# Tuning a minibinder against a Chitinophaga sigma-70 factor

The target, an RNA polymerase sigma-70 factor from Chitinophaga: MDHTDVELLSFWKKGDQAAFDALYQRYAVMLLKKAYEKTGDKETAREFVQEVFLELLERKDRLDIHTSFKAYIFTALRNRVLNFLHRQAIHQKYELFQESRPAASGNDVESYLSHKELVLQLSEAVQQLPEKCRQVFLLSRNGELSNKEIAERSGISVNTVEQHMRKALRLLRNGLHRVSIFFIF

The 63-residue starting binder: SPLRFSFEKFFRNYRKVERLLGEGRIDEETARRLTLLLIRAWVEGDEEAYREFKRLLEAVENS

Predicted starting complex, target first:
């Protein structure tokens, strides 16, 4: 991205939703790696990254960053990680005082994904798209660009944009169909 | 464009679902249904799915 964090924050506060997406794309992987290093749990790490950015959205108009944006979001992540580790230490203490029991077979409601698992599956499906398909899809949905505008920005033909978009939707539908047994695209 | 449904809008709506679930105002089945509607709205640009999401959300918030 050509824009600094300060510029993106300014654009975002003025109503540019693509600026928020740019900040997310710039930092989400860094935050995820750090959270995973500390928690050892990929799902929990992803939830913390989501929560950091959701809190950012909620505080948008009141946000007053005295340090760098990067320092702000890594501090927010660190606080969530520390709370998790504290809760995890408490659970380990209680488990040492209690007998272990086999997991109930009722958790075999495997035909049924929770709302959080659906969002994780969506995120994974988007990440598994071929790079050009993912870029075109995100520009179409987040950037609100026509196929012609996407073609101009990407340096490819409109026909190629259409092909990438069709492939992206097919792959997303197939991936989501596999996990959404009760809802058909 | 027919439906403008950015990543920011998806997250804002998903946060509402999370809040209602955490407050006990909806159950997991309802949270799952609302989340699937958001996914359809974003992936497909599905205006009908988003209208249904808003209708269900408003009904819960007004109860």
């Amino acid at each position: 991205m050509d824009h600094t964090d300060v510029e993106l924050l300014s654009f975002w506060k003025k109503g540019d939703q693509a600026a928020f997406d740019a900040l997310y794309q710039r930092y989400a992987v860094m935050l995820l790696k750090k959270a995973y290093e500390k928690t050892g749990d990929k799902e929990t790490a992803r939830e913390f990254v989501q929560e950091v950015f959701l809190e950012l959205l909620e505080r948008k108009d009141r946000l007053d960053i005295h340090t760098s944006f990067k320092a702000y979001i890594f501090t927010a992540l660190r606080n969530r990680v520390l709370n998790f580790l504290h809760r995890q230490a408490i659970h380990q203490k209680y488990e040492l005082f209690q007998e272990s029991r086999p997991a109930a077979s009722g958790n075999d409601v495997e035909s049924y994904l929770s709302h959080k698992e659906l969002v994780l599956q969506l995120s994974e499906a988007v990440q598994q798209l071929p790079e050009k398909c993912r870029q075109v899809f995100l520009l179409s949905r987040n950037g609100e660009l026509s196929n012609k505008e996407i073609a101009e920005r990407s340096g490819i033909s409109v026909n190629t944009v259409e092909q990438h978009m069709r492939k992206a939707l097919r792959l997303l539908r197939n991936g989501l169909h596999r996990v959404s047994i009760f809802f058909i695209f | 464009s027919p439906l403008r449904f950015s990543f920011e809008k998806f997250f804002r709506n998903y946060r509402k679902v999370e809040r209602l679930l955490g407050e006990g105002r909806i159950d997991e089945e309802t949270a799952r249904r609302l989340t699937l509607l958001l996914i359809r709205a974003w992936v497909e640009g599905d205006e009908e799915a988003y209208r249904e999401f808003k209708r269900l959300l408003e009904a819960v918030e007004n109860s």

The binder starts with an N-terminal loop and two helices facing the target. Its second helix runs from target H115, over hydrophobic L118, L122 and L138, to positively charged R141 and R173. Every structure and binding effect here is computed rather than measured. Each variant is built on and compared with the current lead, initially the starting design.

## The loop near target N142

The F7S+L36I variant is predicted to bind about as well as the start. Binder S7 trades the ring's packing against target Y24 for hydrogen bonds to D21 and N142, while binder I36 still rests on target L118. Neither substitution is kept.

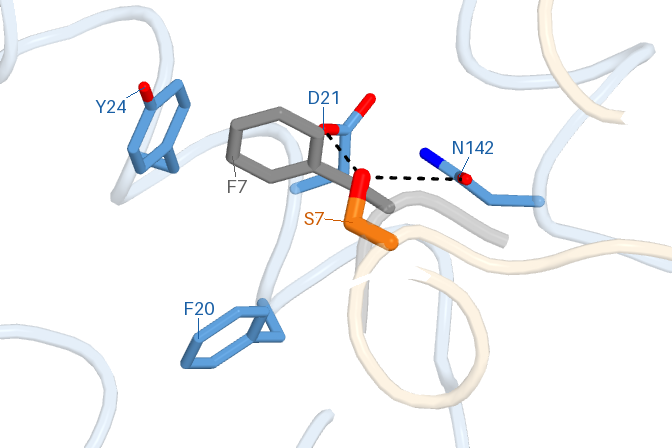
F7S near target F20, D21, Y24 and N142, with the old side chain gray, the new one orange and target residues blue. The close-ups each come from a single predicted structure, whose polar contacts are dashed; only those that persist from model to model count as bonds in the text.

Checked in silico, S6V looks like an upgrade. Binder position 6 gives up a hydrogen bond to target Q17 and makes a backbone one to N142. The binder shifts, bringing its F7 against target S123, V126 and L138, so the benefit may come from reseating the loop. This becomes the current lead.

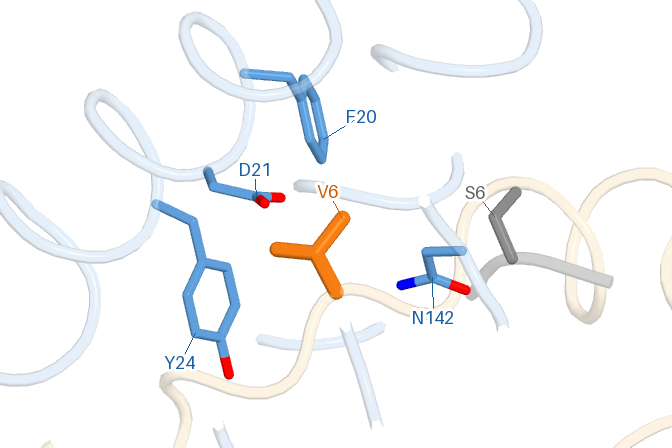
S6V near target F20, D21, Y24 and N142, with the old binder laid onto the new pose.

If R4E is introduced, binding is expected to stay about the same. Binder R4 has no lasting target contact in the current lead, nor does E4, which may explain why reversing the charge matters little. R4 stays.

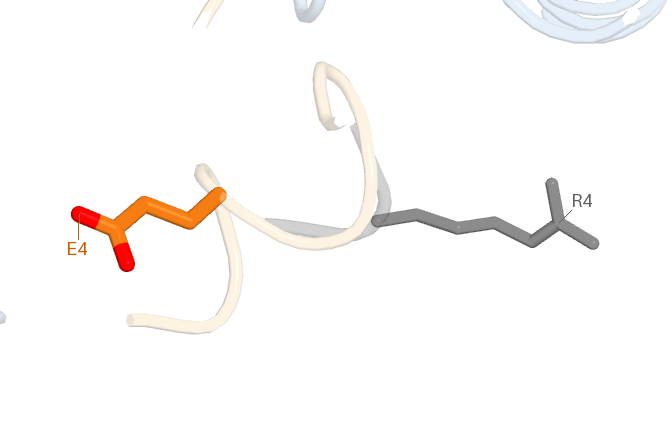
R4E, with no target residue close enough to draw.

## Target H115 and the binder's N-terminal loop

The A31I variant is predicted to bind worse. Both side chains touch target H115, but with isoleucine the binder shifts: its Y14 leaves that histidine, and its E28 loses contact with target S114 and the H115 backbone. The branched side chain probably needs too much room, and A31 stays.

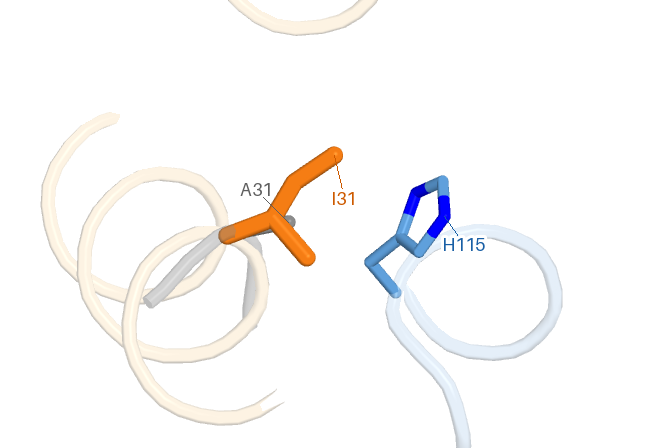
A31I beside target H115.

Modelled, L3I looks like a wash. Binder L3 only grazes target Q127 and isoleucine finds no steady partner, so little seems at stake. The current lead stands.

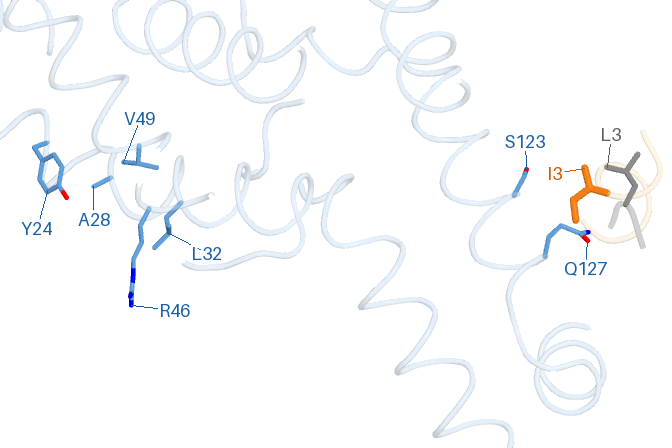
L3I with nearby target residues, including S123 and Q127.

With F5L, predicted binding stays about the same. Neither hydrophobic side chain holds a contact with the target, and the substitution is dropped.

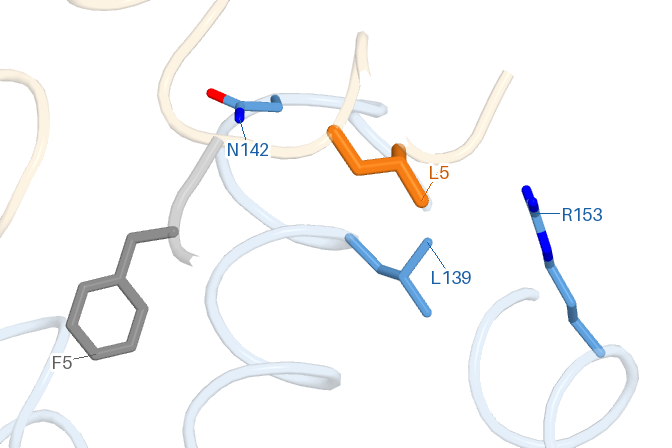
F5L near target L139, N142 and R153.

The F5Y+F7S variant is predicted to bind far better. Where binder F5 was idle, Y5 lies against target V126, Q127, R134 and L138 and makes a backbone hydrogen bond to N142. Binder S7 leaves the V126 and L138 patch that F7 covered on the target and also bonds to N142, while binder P2 and L3 settle onto target L120 and V119, respectively.

One ring thus takes over from another, and tyrosine plausibly suits a hydrophobic patch with a polar rim. Neither substitution is tested alone, so credit belongs to the pair, which enters the current lead.

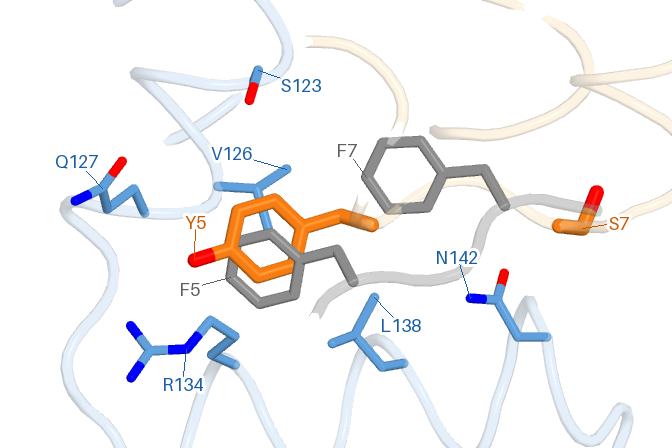
F5Y+F7S near target S123, V126, Q127, R134, L138 and N142.

In silico, P2Y comes out about even. Binder Y2 keeps proline's contacts with target V119 and L120, reaches K116 and adds a backbone hydrogen bond to S123. However, binder L3 leaves target V119, perhaps offsetting those gains. P2 stays.

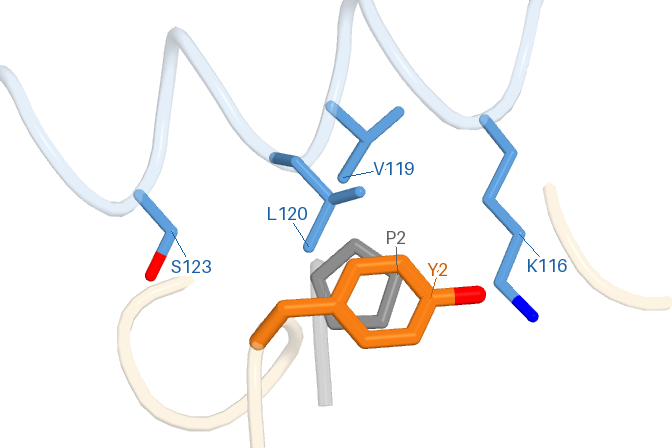
P2Y near target K116, V119, L120 and S123.

## Around target L138 and R141

If Y5M+W42Y is introduced, binding is expected to weaken. Of tyrosine's partners, binder M5 retains only target Q127. Binder Y42 keeps many of tryptophan's contacts but misses target V126 and L138. Both substitutions uncover the same hydrophobic patch, a likely cost, and neither is kept.

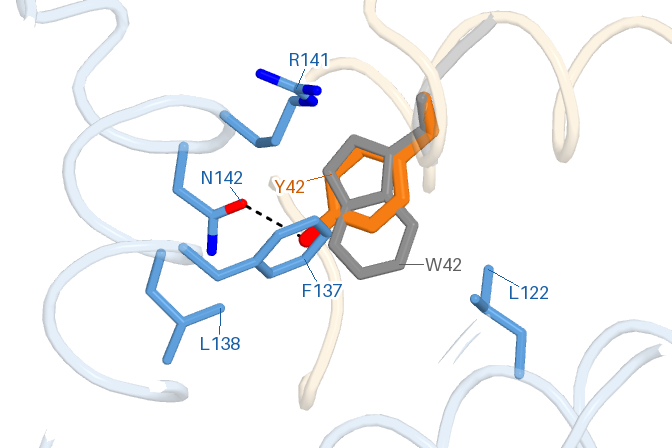
W42Y near target L122, F137, L138, R141 and N142.

Checked computationally, R40L+E44A looks like a wash. Binder position 40 has no steady target contact either way. Binder A44 loses glutamate's salt bridge to target R173 and backbone hydrogen bond to R141, suggesting these are dispensable here. The current lead is unchanged.

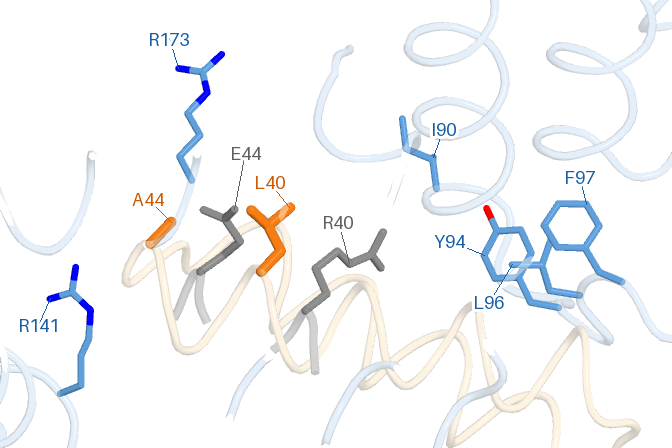
R40L+E44A with nearby target residues, including R141 and R173.

## Along target H115, L118 and L122

The A31Y variant is predicted to bind far worse and is discarded. Tyrosine loses alanine's contact with target H115, and the binder shifts, pulling its E28 off target S114 and breaking its S7 backbone bond to target N142. As with isoleucine, excess bulk is the likely cause.

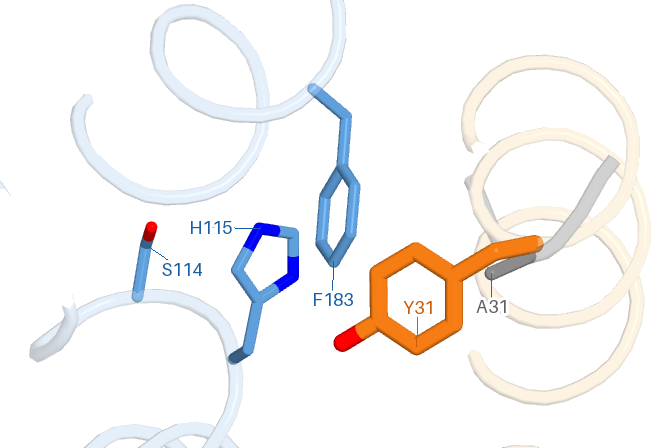
A31Y near target S114, H115 and F183.

In the model, S7V+L36E looks like a large downgrade. Binder V7 loses serine's backbone bond to target N142, and binder Y5 slips off target V126. Binder E36 still meets target L118, but sets a charge against a hydrocarbon surface, which is usually costly. Either change could be responsible, and both are dropped.

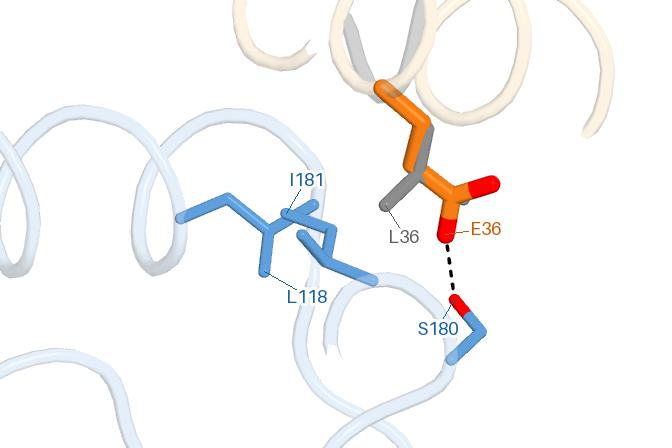
L36E near target L118, S180 and I181.

With E18L+I39N, binding is expected to weaken sharply. No reliable pose emerges, so only the old contacts offer clues. Leucine cannot supply binder E18's side-chain hydrogen bond to target H115, and polar asparagine seems a poor substitute for binder I39 against target L118 and L122. The current lead stands.

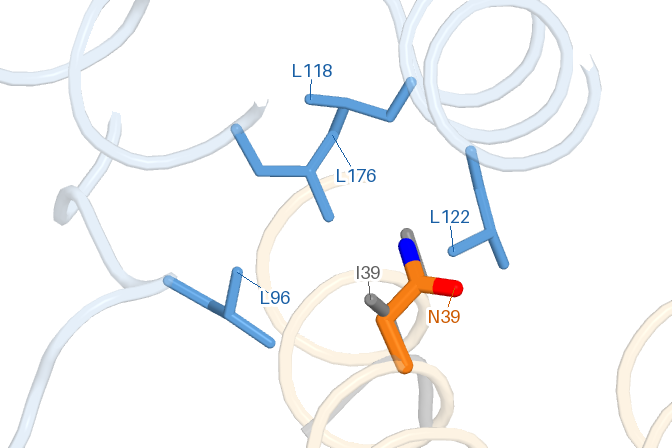
I39N laid onto the earlier pose, near target L96, L118, L122 and L176.

The F10H+E28K variant is predicted to bind worse. Binder F10 rests on target L122, while binder E28 touches target S114 and hydrogen-bonds to H115's backbone and side chain. Neither replacement holds a contact, plausibly because histidine is more polar than phenylalanine and lysine cannot accept those bonds. The pair is set aside.

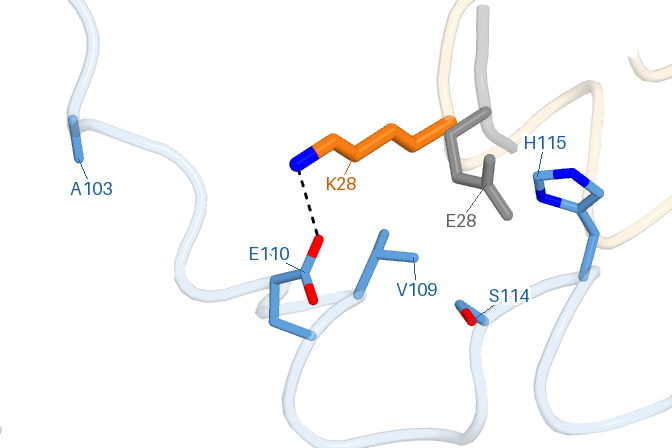
E28K with nearby target residues, including S114 and H115.

## The second helix and target R141 and R173

Checked in silico, R32N+E44R looks like a major downgrade and is rejected. The binder adopts a different pose: its position 32 leaves target L113 and L118 for L169 and R173, and its position 44 swaps a salt bridge with target R173 for one with E144. Losing binder R32's grip, repulsion between binder R44 and target R173, or both could drive the move.

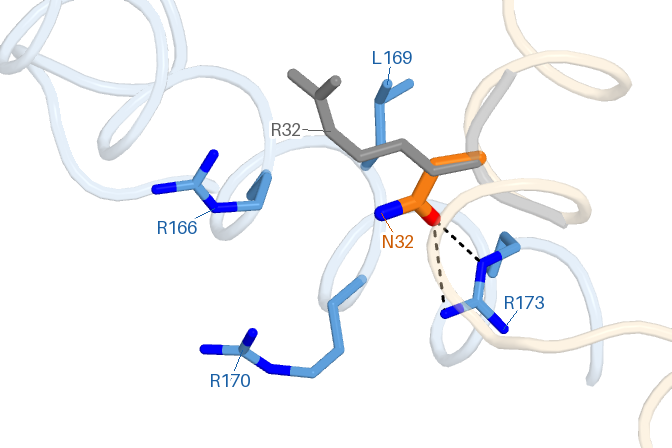
R32N near target R166, L169, R170 and R173, with the old binder laid onto the new pose.

If V43N+E44D is introduced, predicted binding falls steeply, and the binder cannot be placed with confidence. Asparagine may suit target L172 poorly compared with binder V43, and the shorter aspartate may miss target R173. The earlier tolerance of E44A points toward V43N, without isolating it. Neither is kept.

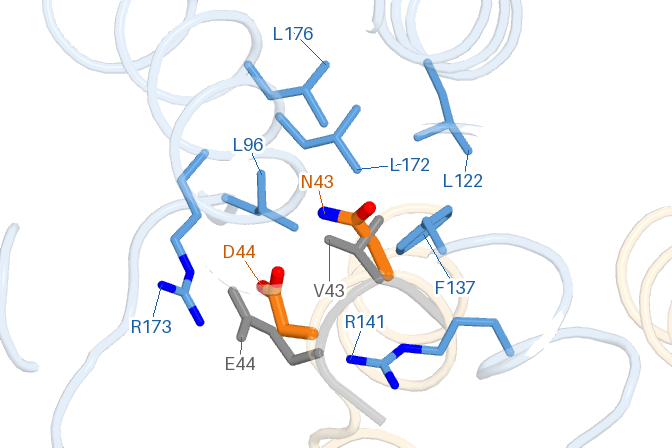
V43N+E44D laid onto the earlier pose, near target residues including R141, L172 and R173.

The L3F+W42R variant is predicted to bind far worse, leaving no dependable pose to inspect. Binder L3 touches only target V119, whereas binder W42 spans target L122, V126, F137, L138 and R141. Putting a positive charge on this largely hydrophobic surface, beside an arginine, is a plausible cause, though L3F may contribute. Both are dropped.

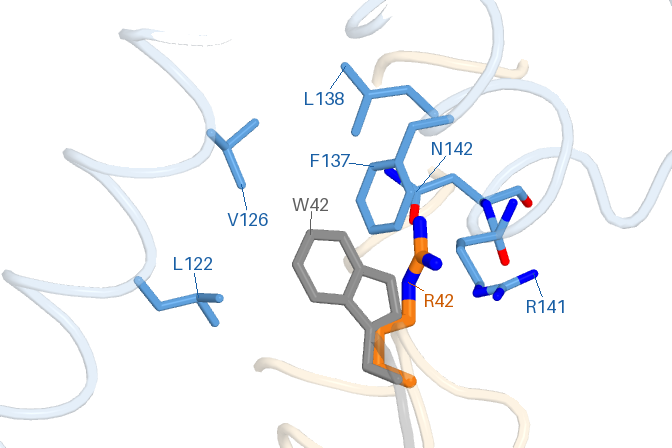
W42R laid onto the earlier pose, near target L122, V126, F137, L138, R141 and N142.

## What the target wants

The best design carries F5Y+S6V+F7S and is predicted to bind far better than the start: SPLRYVSEKFFRNYRKVERLLGEGRIDEETARRLTLLLIRAWVEGDEEAYREFKRLLEAVENS

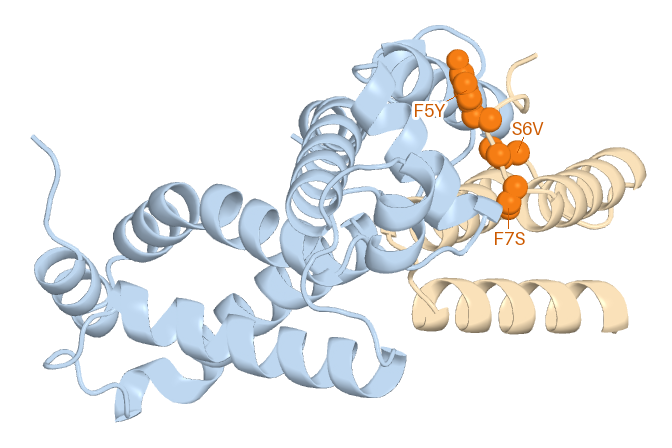
The final complex, with the target pale blue, the binder pale orange and the side chains changed by F5Y+S6V+F7S as orange spheres.

The predictions favor broad aromatic cover of target V126 and L138, supplied by binder Y5 and W42, together with a loop that hydrogen-bonds to target N142 through binder Y5 and S7. They also favor hydrophobic side chains at binder positions 10, 36, 39 and 43, facing target L118, L122 and L172. Around target H115, the preferred binder has a small A31 and the hydrogen-bond acceptors E18 and E28, with its R32 reaching the backbone of target L113. Apart from position 31, these preferences are inferred mostly from paired substitutions.

The predictions argue against bulk at binder position 31, polar or charged groups on the hydrophobic face, and possibly a positive charge opposite target R173. Binder positions 2, 3, 4, 40 and 44 each tolerate at least one substitution, making them reasonable places to explore.